Substitutions in a minibinder against a bacterial YciI family protein

The target was a bacterial YciI family protein with the sequence: MKYVCLGYIEEKKWETMSASGRNDFIDTCFAYDDVLRKEGRFIGGEALQSSRNAVTLQWKNGKVSITEGPYAETKEQLGGILILEARDLNHAIQLMSKHPGVKAGPFEIRPAEDLTGMILDSERRRSERGNEPERSGT

The starting binder was: MVKEVKTYYDYVVYVDELFPDYDLLLFDWGNMNFDSDDDDNTITITEIIKYNGKYYKIYWYKSPKEGLLYIYELN

The predicted pose of the binder on its target:
């Protein structure tokens, strides 16, 4: 099963780390990611740029409203995403507990929805109307 | 037991080989601290696990020159 792990950081603390400390942290994170890949448990991951580079889109007053910055102005901001293959939530918690990123800030872990059935049903409905070509699921 | 383990990759792989499918009770990054200024060349880890009804303490010390893994069976 896939588990989405949302990692939060206080960006000011990250920015004030020594270069040596930052490199040790990064190297240890990537070493663990390599273990996850070797064991077939690393589905994907991304590190995010500063929340200052975010853009927020909202439906307001009958249109798309666009504002610069994150949706919520909080001390800790989303800093990265990791997608794990795990047996269950307890297994995902054990895997994530060993990721050095947990020392940088909290992680929120949730199971991903399995959309396969909904996608196939939707593709069938759209194909019967002749409006959409069939899409590959690979 | 004492074993030379020089990288975190090898640490995780070796522990997983010794204790397949263990319960993790504690994982503590003793010397890797995102908040602090640095112990730039040293990493320490303490794990407490349950495996096959027994409890183990696993300690890893890593510096530029050495990486030492200690495993103790707890009562």

All structures and binding outcomes here are predictions from computer models of the complex, not measurements.

The first binder mutant, Tyr8Gly/Asp23Leu, was predicted to weaken binding greatly. Tyr8, in the binder's helix, had rested against target Thr28, Tyr32 and Pro100 and hydrogen-bonded to the backbone of target Lys98, whereas Asp23 only grazed target Gln94. Glycine removes the ring and tends to loosen helices, making it the likelier cause. The starting design remained the incumbent, the best so far.

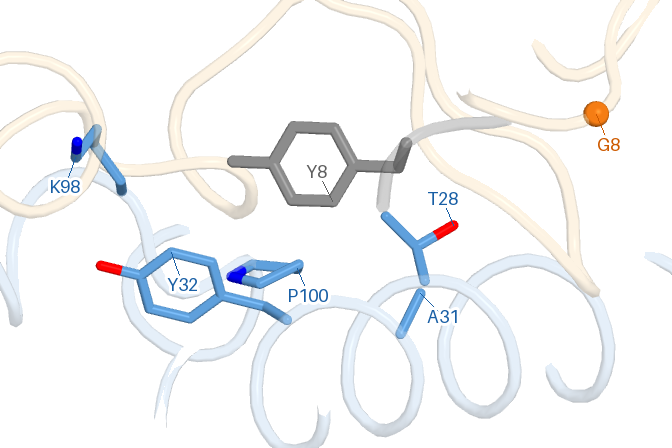
Tyr8Gly beside target Thr28, Tyr32, Lys98 and Pro100, with the old side chain gray, the new residue orange and target residues blue. Here and below, any dashes link polar atoms that lie close in one sampled model; a bond that most other predictions lack is treated as absent in the text.

Leu18Lys/Asn52Lys was expected to hurt badly. Neither helical Leu18 nor loop residue Asn52 had touched the target consistently, so contacts do not explain the result.

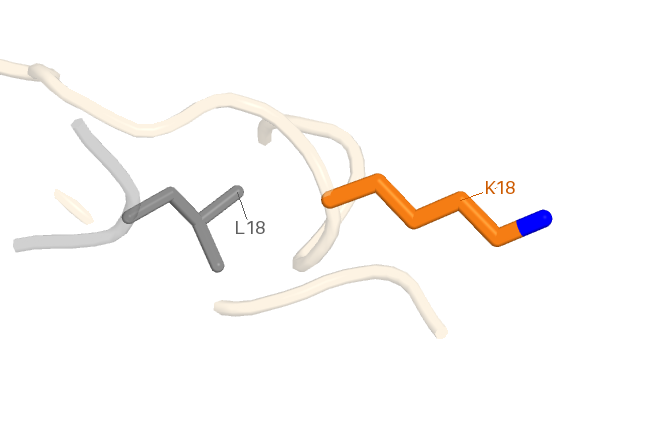
Leu18Lys, with no target residue near enough to draw.

With Tyr8Gln/Tyr9His, the modelled interaction became much weaker. Tyr9 had extended the patch covered by Tyr8, lying against target Ala31, Asp34 and Val35. The mutant could not be placed reliably on the target, but smaller, more polar side chains probably covered this surface poorly.

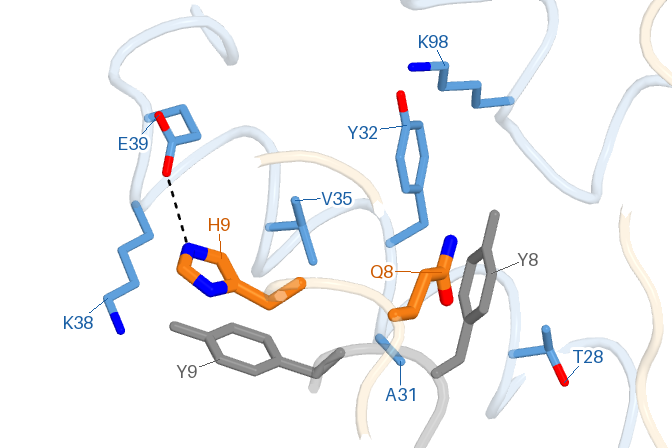
Tyr8Gln/Tyr9His near target Thr28, Ala31, Tyr32 and Val35.

Tyr9His/Asp40Phe was expected to reduce affinity sharply. Tyr8 was intact this time and loop residue Asp40 had no steady partner, so suspicion fell on the loss of Tyr9, although an exposed phenylalanine could also have contributed.

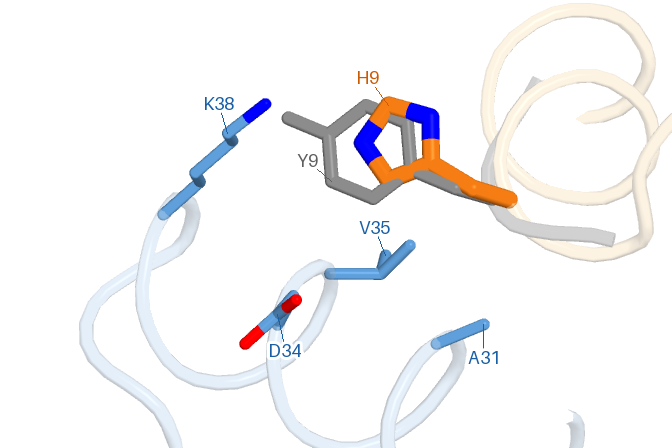
Tyr9His facing target Ala31, Asp34, Val35 and Lys38.

For Phe27Pro/Phe34Pro, predicted binding weakened severely. Phe27, in the second strand, had leaned on target Lys98, and Phe34, in a loop, on target Trp14, Met17 and Ala104. Besides removing both aromatic rings, the pair may have distorted the strand, since proline lacks a backbone hydrogen-bond donor.

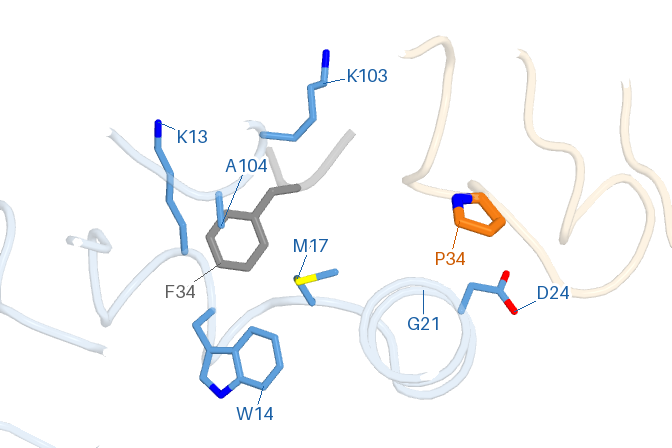
Phe34Pro near target Trp14, Met17 and Ala104.

Tyr9Ser/Phe34Tyr made the modelled interaction far weaker and left its geometry uncertain. Serine was probably too short to cover target Val35 as Tyr9 had, though its effect could not be separated from that of the hydroxyl added in the loop.

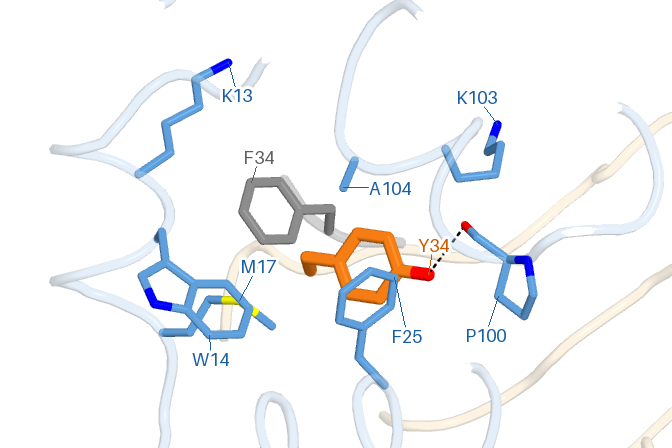
Phe34Tyr among target Trp14, Met17, Phe25 and Ala104.

Phe27Trp/Trp29Val was predicted to weaken binding substantially. Trp29 had lain against target Thr28 and Pro100, its backbone hydrogen-bonded to target Lys103. Valine likely left a gap there, and the larger ring earlier in the strand may have fitted poorly beside target Lys98.

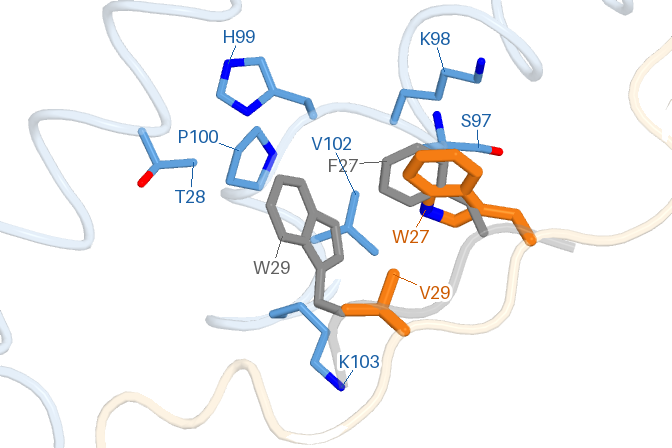
Phe27Trp/Trp29Val beside target Thr28, Lys98, Pro100 and Lys103.

Met32Tyr/Asp40Gln was expected to hurt, though less severely. The binder's flexible Met32 had fitted against target Phe25, Thr28 and Pro100. A long, rigid tyrosine may have suited that space less well, but no dependable arrangement emerged to show it.

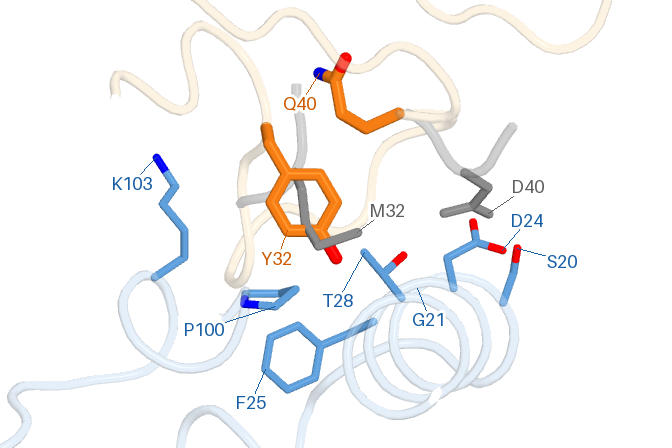
Met32Tyr/Asp40Gln with target Phe25, Thr28 and Pro100.

Tyr9Asp/Tyr22Met brought a large drop in expected affinity. Aspartate replaced a ring with a negative charge near target Asp34, inviting repulsion, while methionine could not reproduce the hydrogen bond from loop residue Tyr22 to target Lys98. Either could have mattered.

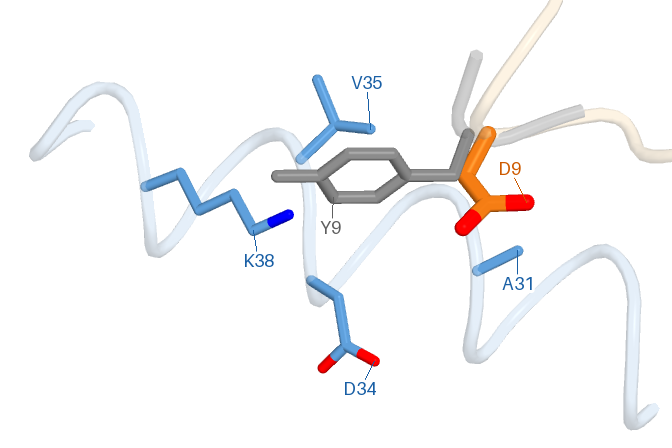
Tyr9Asp opposite target Ala31, Asp34 and Val35.

Phe34Val/Asp40Ser left predicted binding about the same. Neither new residue held a steady target contact, so Phe34's contacts with target Trp14, Met17 and Ala104 apparently contributed little. The starting design was still the incumbent.

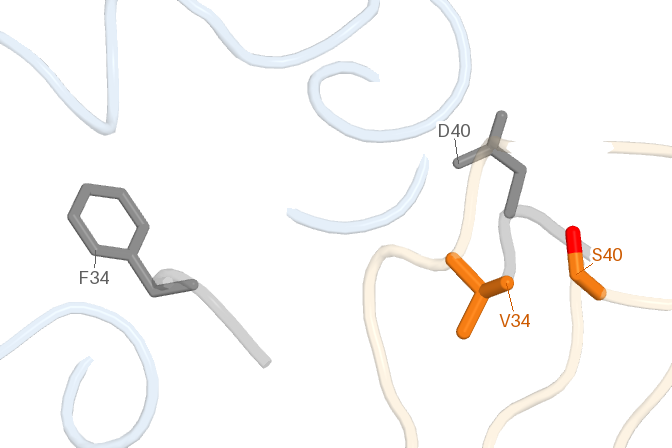
Phe34Val/Asp40Ser, with no target residue within drawing distance.

The modelled interaction weakened with Leu24Tyr/Phe34Leu. Leu24, in the second strand, had met target Gln94 through both packing and a backbone hydrogen bond. Because the previous mutant tolerated losing Phe34, the bulky tyrosine was a plausible cause, though it was not tested alone.

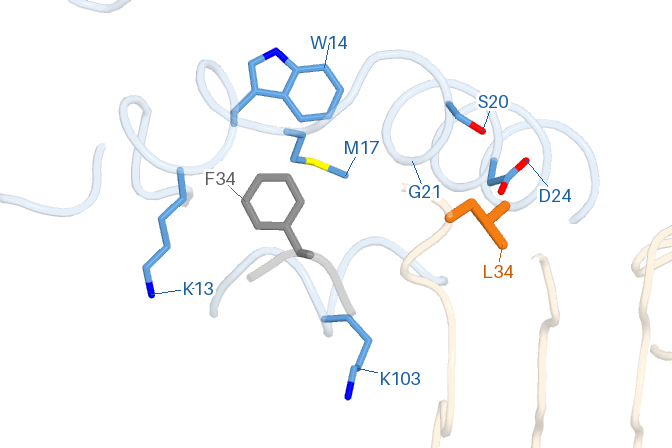
Phe34Leu near target Lys13, Trp14 and Met17.

Met32His/Phe34Trp was predicted to strengthen binding and became the incumbent. His32 lay against target Lys103, while Trp34 took over methionine's former site on target Phe25, Thr28 and Pro100 and also reached target Asp24 and Lys103. The broad indole ring may have covered this patch better. Elsewhere, Tyr22 gained a backbone hydrogen bond to target Gln94 and Glu47 a salt bridge to target Lys98, while Trp29 lost its backbone bond to target Lys103.

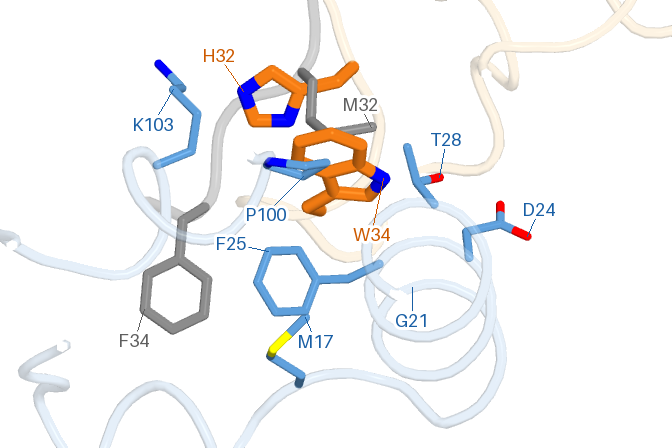
Met32His/Phe34Trp beside target Asp24, Phe25, Thr28, Pro100 and Lys103.

Against this incumbent, Val13Gln/Trp34Asn was expected to reduce affinity greatly. Helical Val13 had touched target Val35, and Trp34 had covered target Phe25 and Pro100. Polar amides were probably poor replacements at these nonpolar contacts.

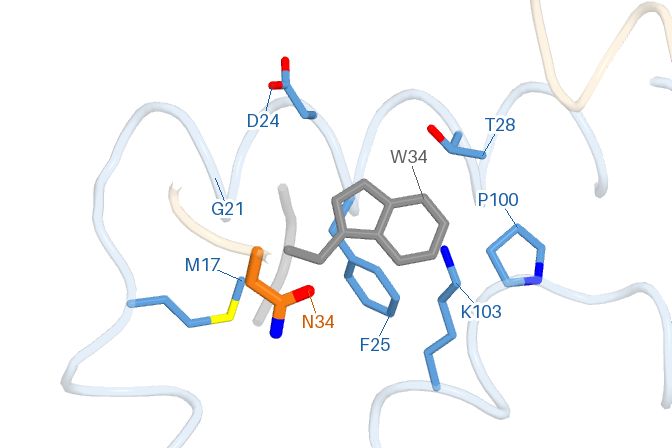
Trp34Asn near target Phe25, Thr28 and Pro100.

Predicted binding was far weaker for Val13Glu/Leu24Ile, which had no well-defined position on the target. Glutamate brought a charge to the site facing nonpolar target Val35, and isoleucine, branching close to the backbone, may have disturbed the fit at target Gln94.

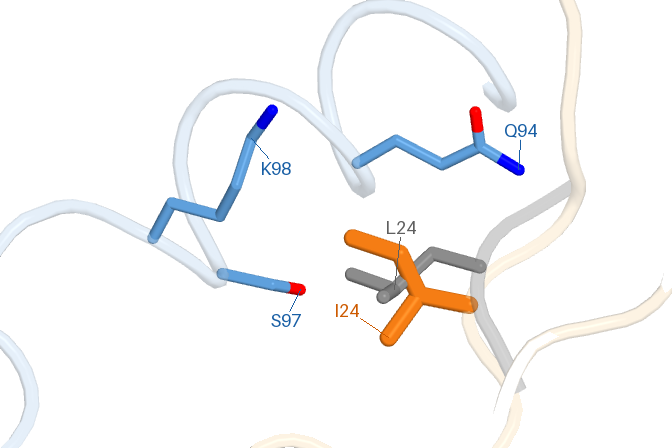
Leu24Ile beside target Gln94, Ser97 and Lys98.

Val13Ile/Asn33Pro was expected to enhance affinity greatly, and both substitutions were carried forward. Ile13 kept the contact with target Val35 and extended to target Lys38. Where Asn33 had touched only target Asp24, Pro33 also met target Phe25 and Thr28. Around it, His32 gained contacts with target Phe25 and Pro100, including a hydrogen bond to the latter's backbone, and Trp34 now sat among target Ile9, Lys13, Trp14, Met17, Phe25, Lys103 and Ala104. Proline may have stiffened the loop in a useful shape, but the gain belonged to the pair.

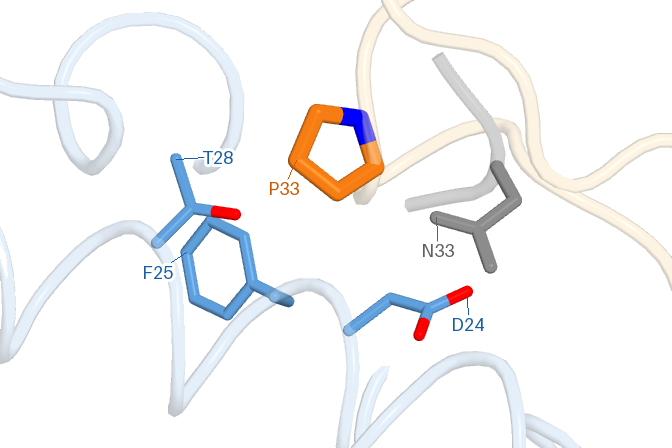
Asn33Pro facing target Asp24, Phe25 and Thr28.

Ile13Arg/Leu24Arg was predicted to weaken binding. Arg13 retained isoleucine's contacts and added a salt bridge to target Glu39. Arg24 hydrogen-bonded to the backbone of target Gln94 but lost leucine's packing and brought positive charge near target Lys98. The binder also lost Asp21's salt bridge to target Arg87 and Tyr22's backbone bond to target Gln94. These costs seemingly outweighed the new charge pair.

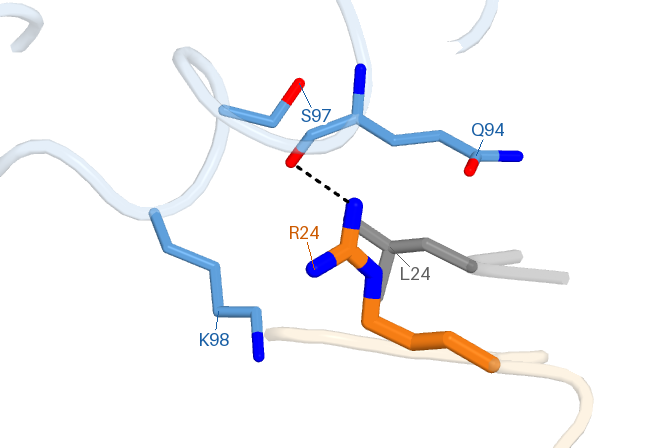
Leu24Arg with target Gln94, Ser97 and Lys98.

With Trp34Phe/Glu47Leu, the modelled interaction grew much weaker. Phenylalanine occupied the same pocket but lost contact with target Trp14 and Lys103, along with the backbone hydrogen bond to target Lys13. Glu47, in the third strand, had by then only brushed target Lys98, and leucine found no steady partner. Poorer pocket filling was a likely cause, though the Asp21 and Tyr22 links also disappeared.

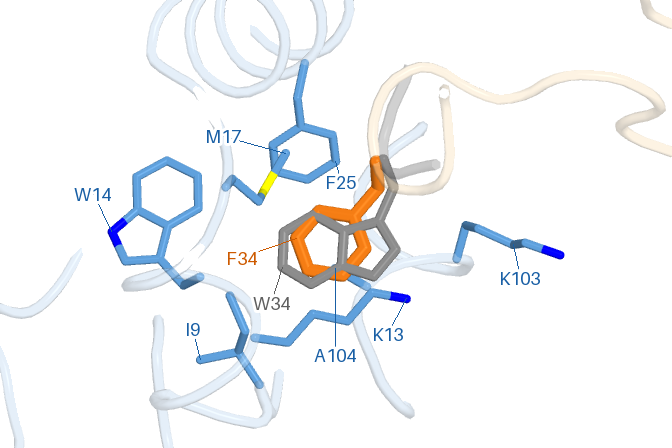
Trp34Phe among target Ile9, Lys13, Trp14, Met17 and Phe25.

Leu24Met/Ser36Tyr was expected to help and replaced the incumbent. Met24 stayed against target Gln94 without leucine's backbone hydrogen bond. Ser36 had scarcely reached the target, whereas Tyr36 lay across target Ser20, Gly21 and Asp24 and hydrogen-bonded to that aspartate. Trp29 also came to rest on target Lys103, and Trp34 bonded to that lysine's backbone. The added coverage plausibly outweighed losing the Asp21 and Tyr22 links and Pro33's contact with target Thr28.

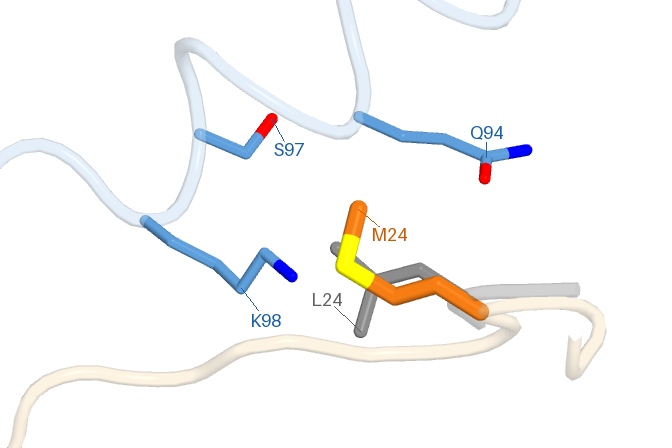
Leu24Met near target Gln94, Ser97 and Lys98.

The best design overall carried Val13Ile/Leu24Met/Met32His/Asn33Pro/Phe34Trp/Ser36Tyr and was predicted to bind far more strongly than the start, with a confidently modelled interface.

Its sequence was: MVKEVKTYYDYVIYVDELFPDYDMLLFDWGNHPWDYDDDDNTITITEIIKYNGKYYKIYWYKSPKEGLLYIYELN

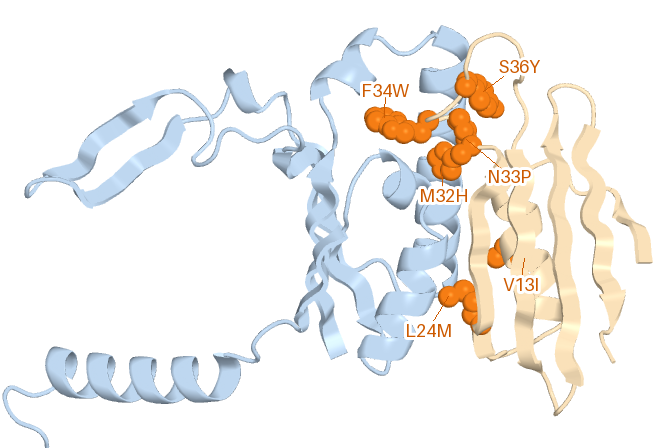
The final complex, with the target pale blue, the binder pale orange and side chains that differ from the start as orange spheres.

The predictions favored a binder that covered this target with rings and nonpolar side chains. On the helix, that meant Tyr8 and Tyr9, supported by Val12 and Ile13, over the target surface around Tyr32 and Val35. On the strand, it meant leucine or methionine at position 24 against target Gln94, with Phe27 and Trp29 along target Lys98, Pro100 and Lys103. In the loop, His32 and Pro33 met target Phe25, a large Trp34 filled the pocket by target Trp14 and Met17, Asp35 paired with target Lys13 and Lys103, and Tyr36 offered a ring and a hydroxyl to target Asp24.

The predictions disfavored small or polar replacements for the binder's Tyr8 and Tyr9, proline in its second strand, shrinking Trp29 or an established Trp34, polar or charged residues at position 13, and positive charge beside target Lys98. Because every mutant carried two substitutions, each single-position preference remains an inference.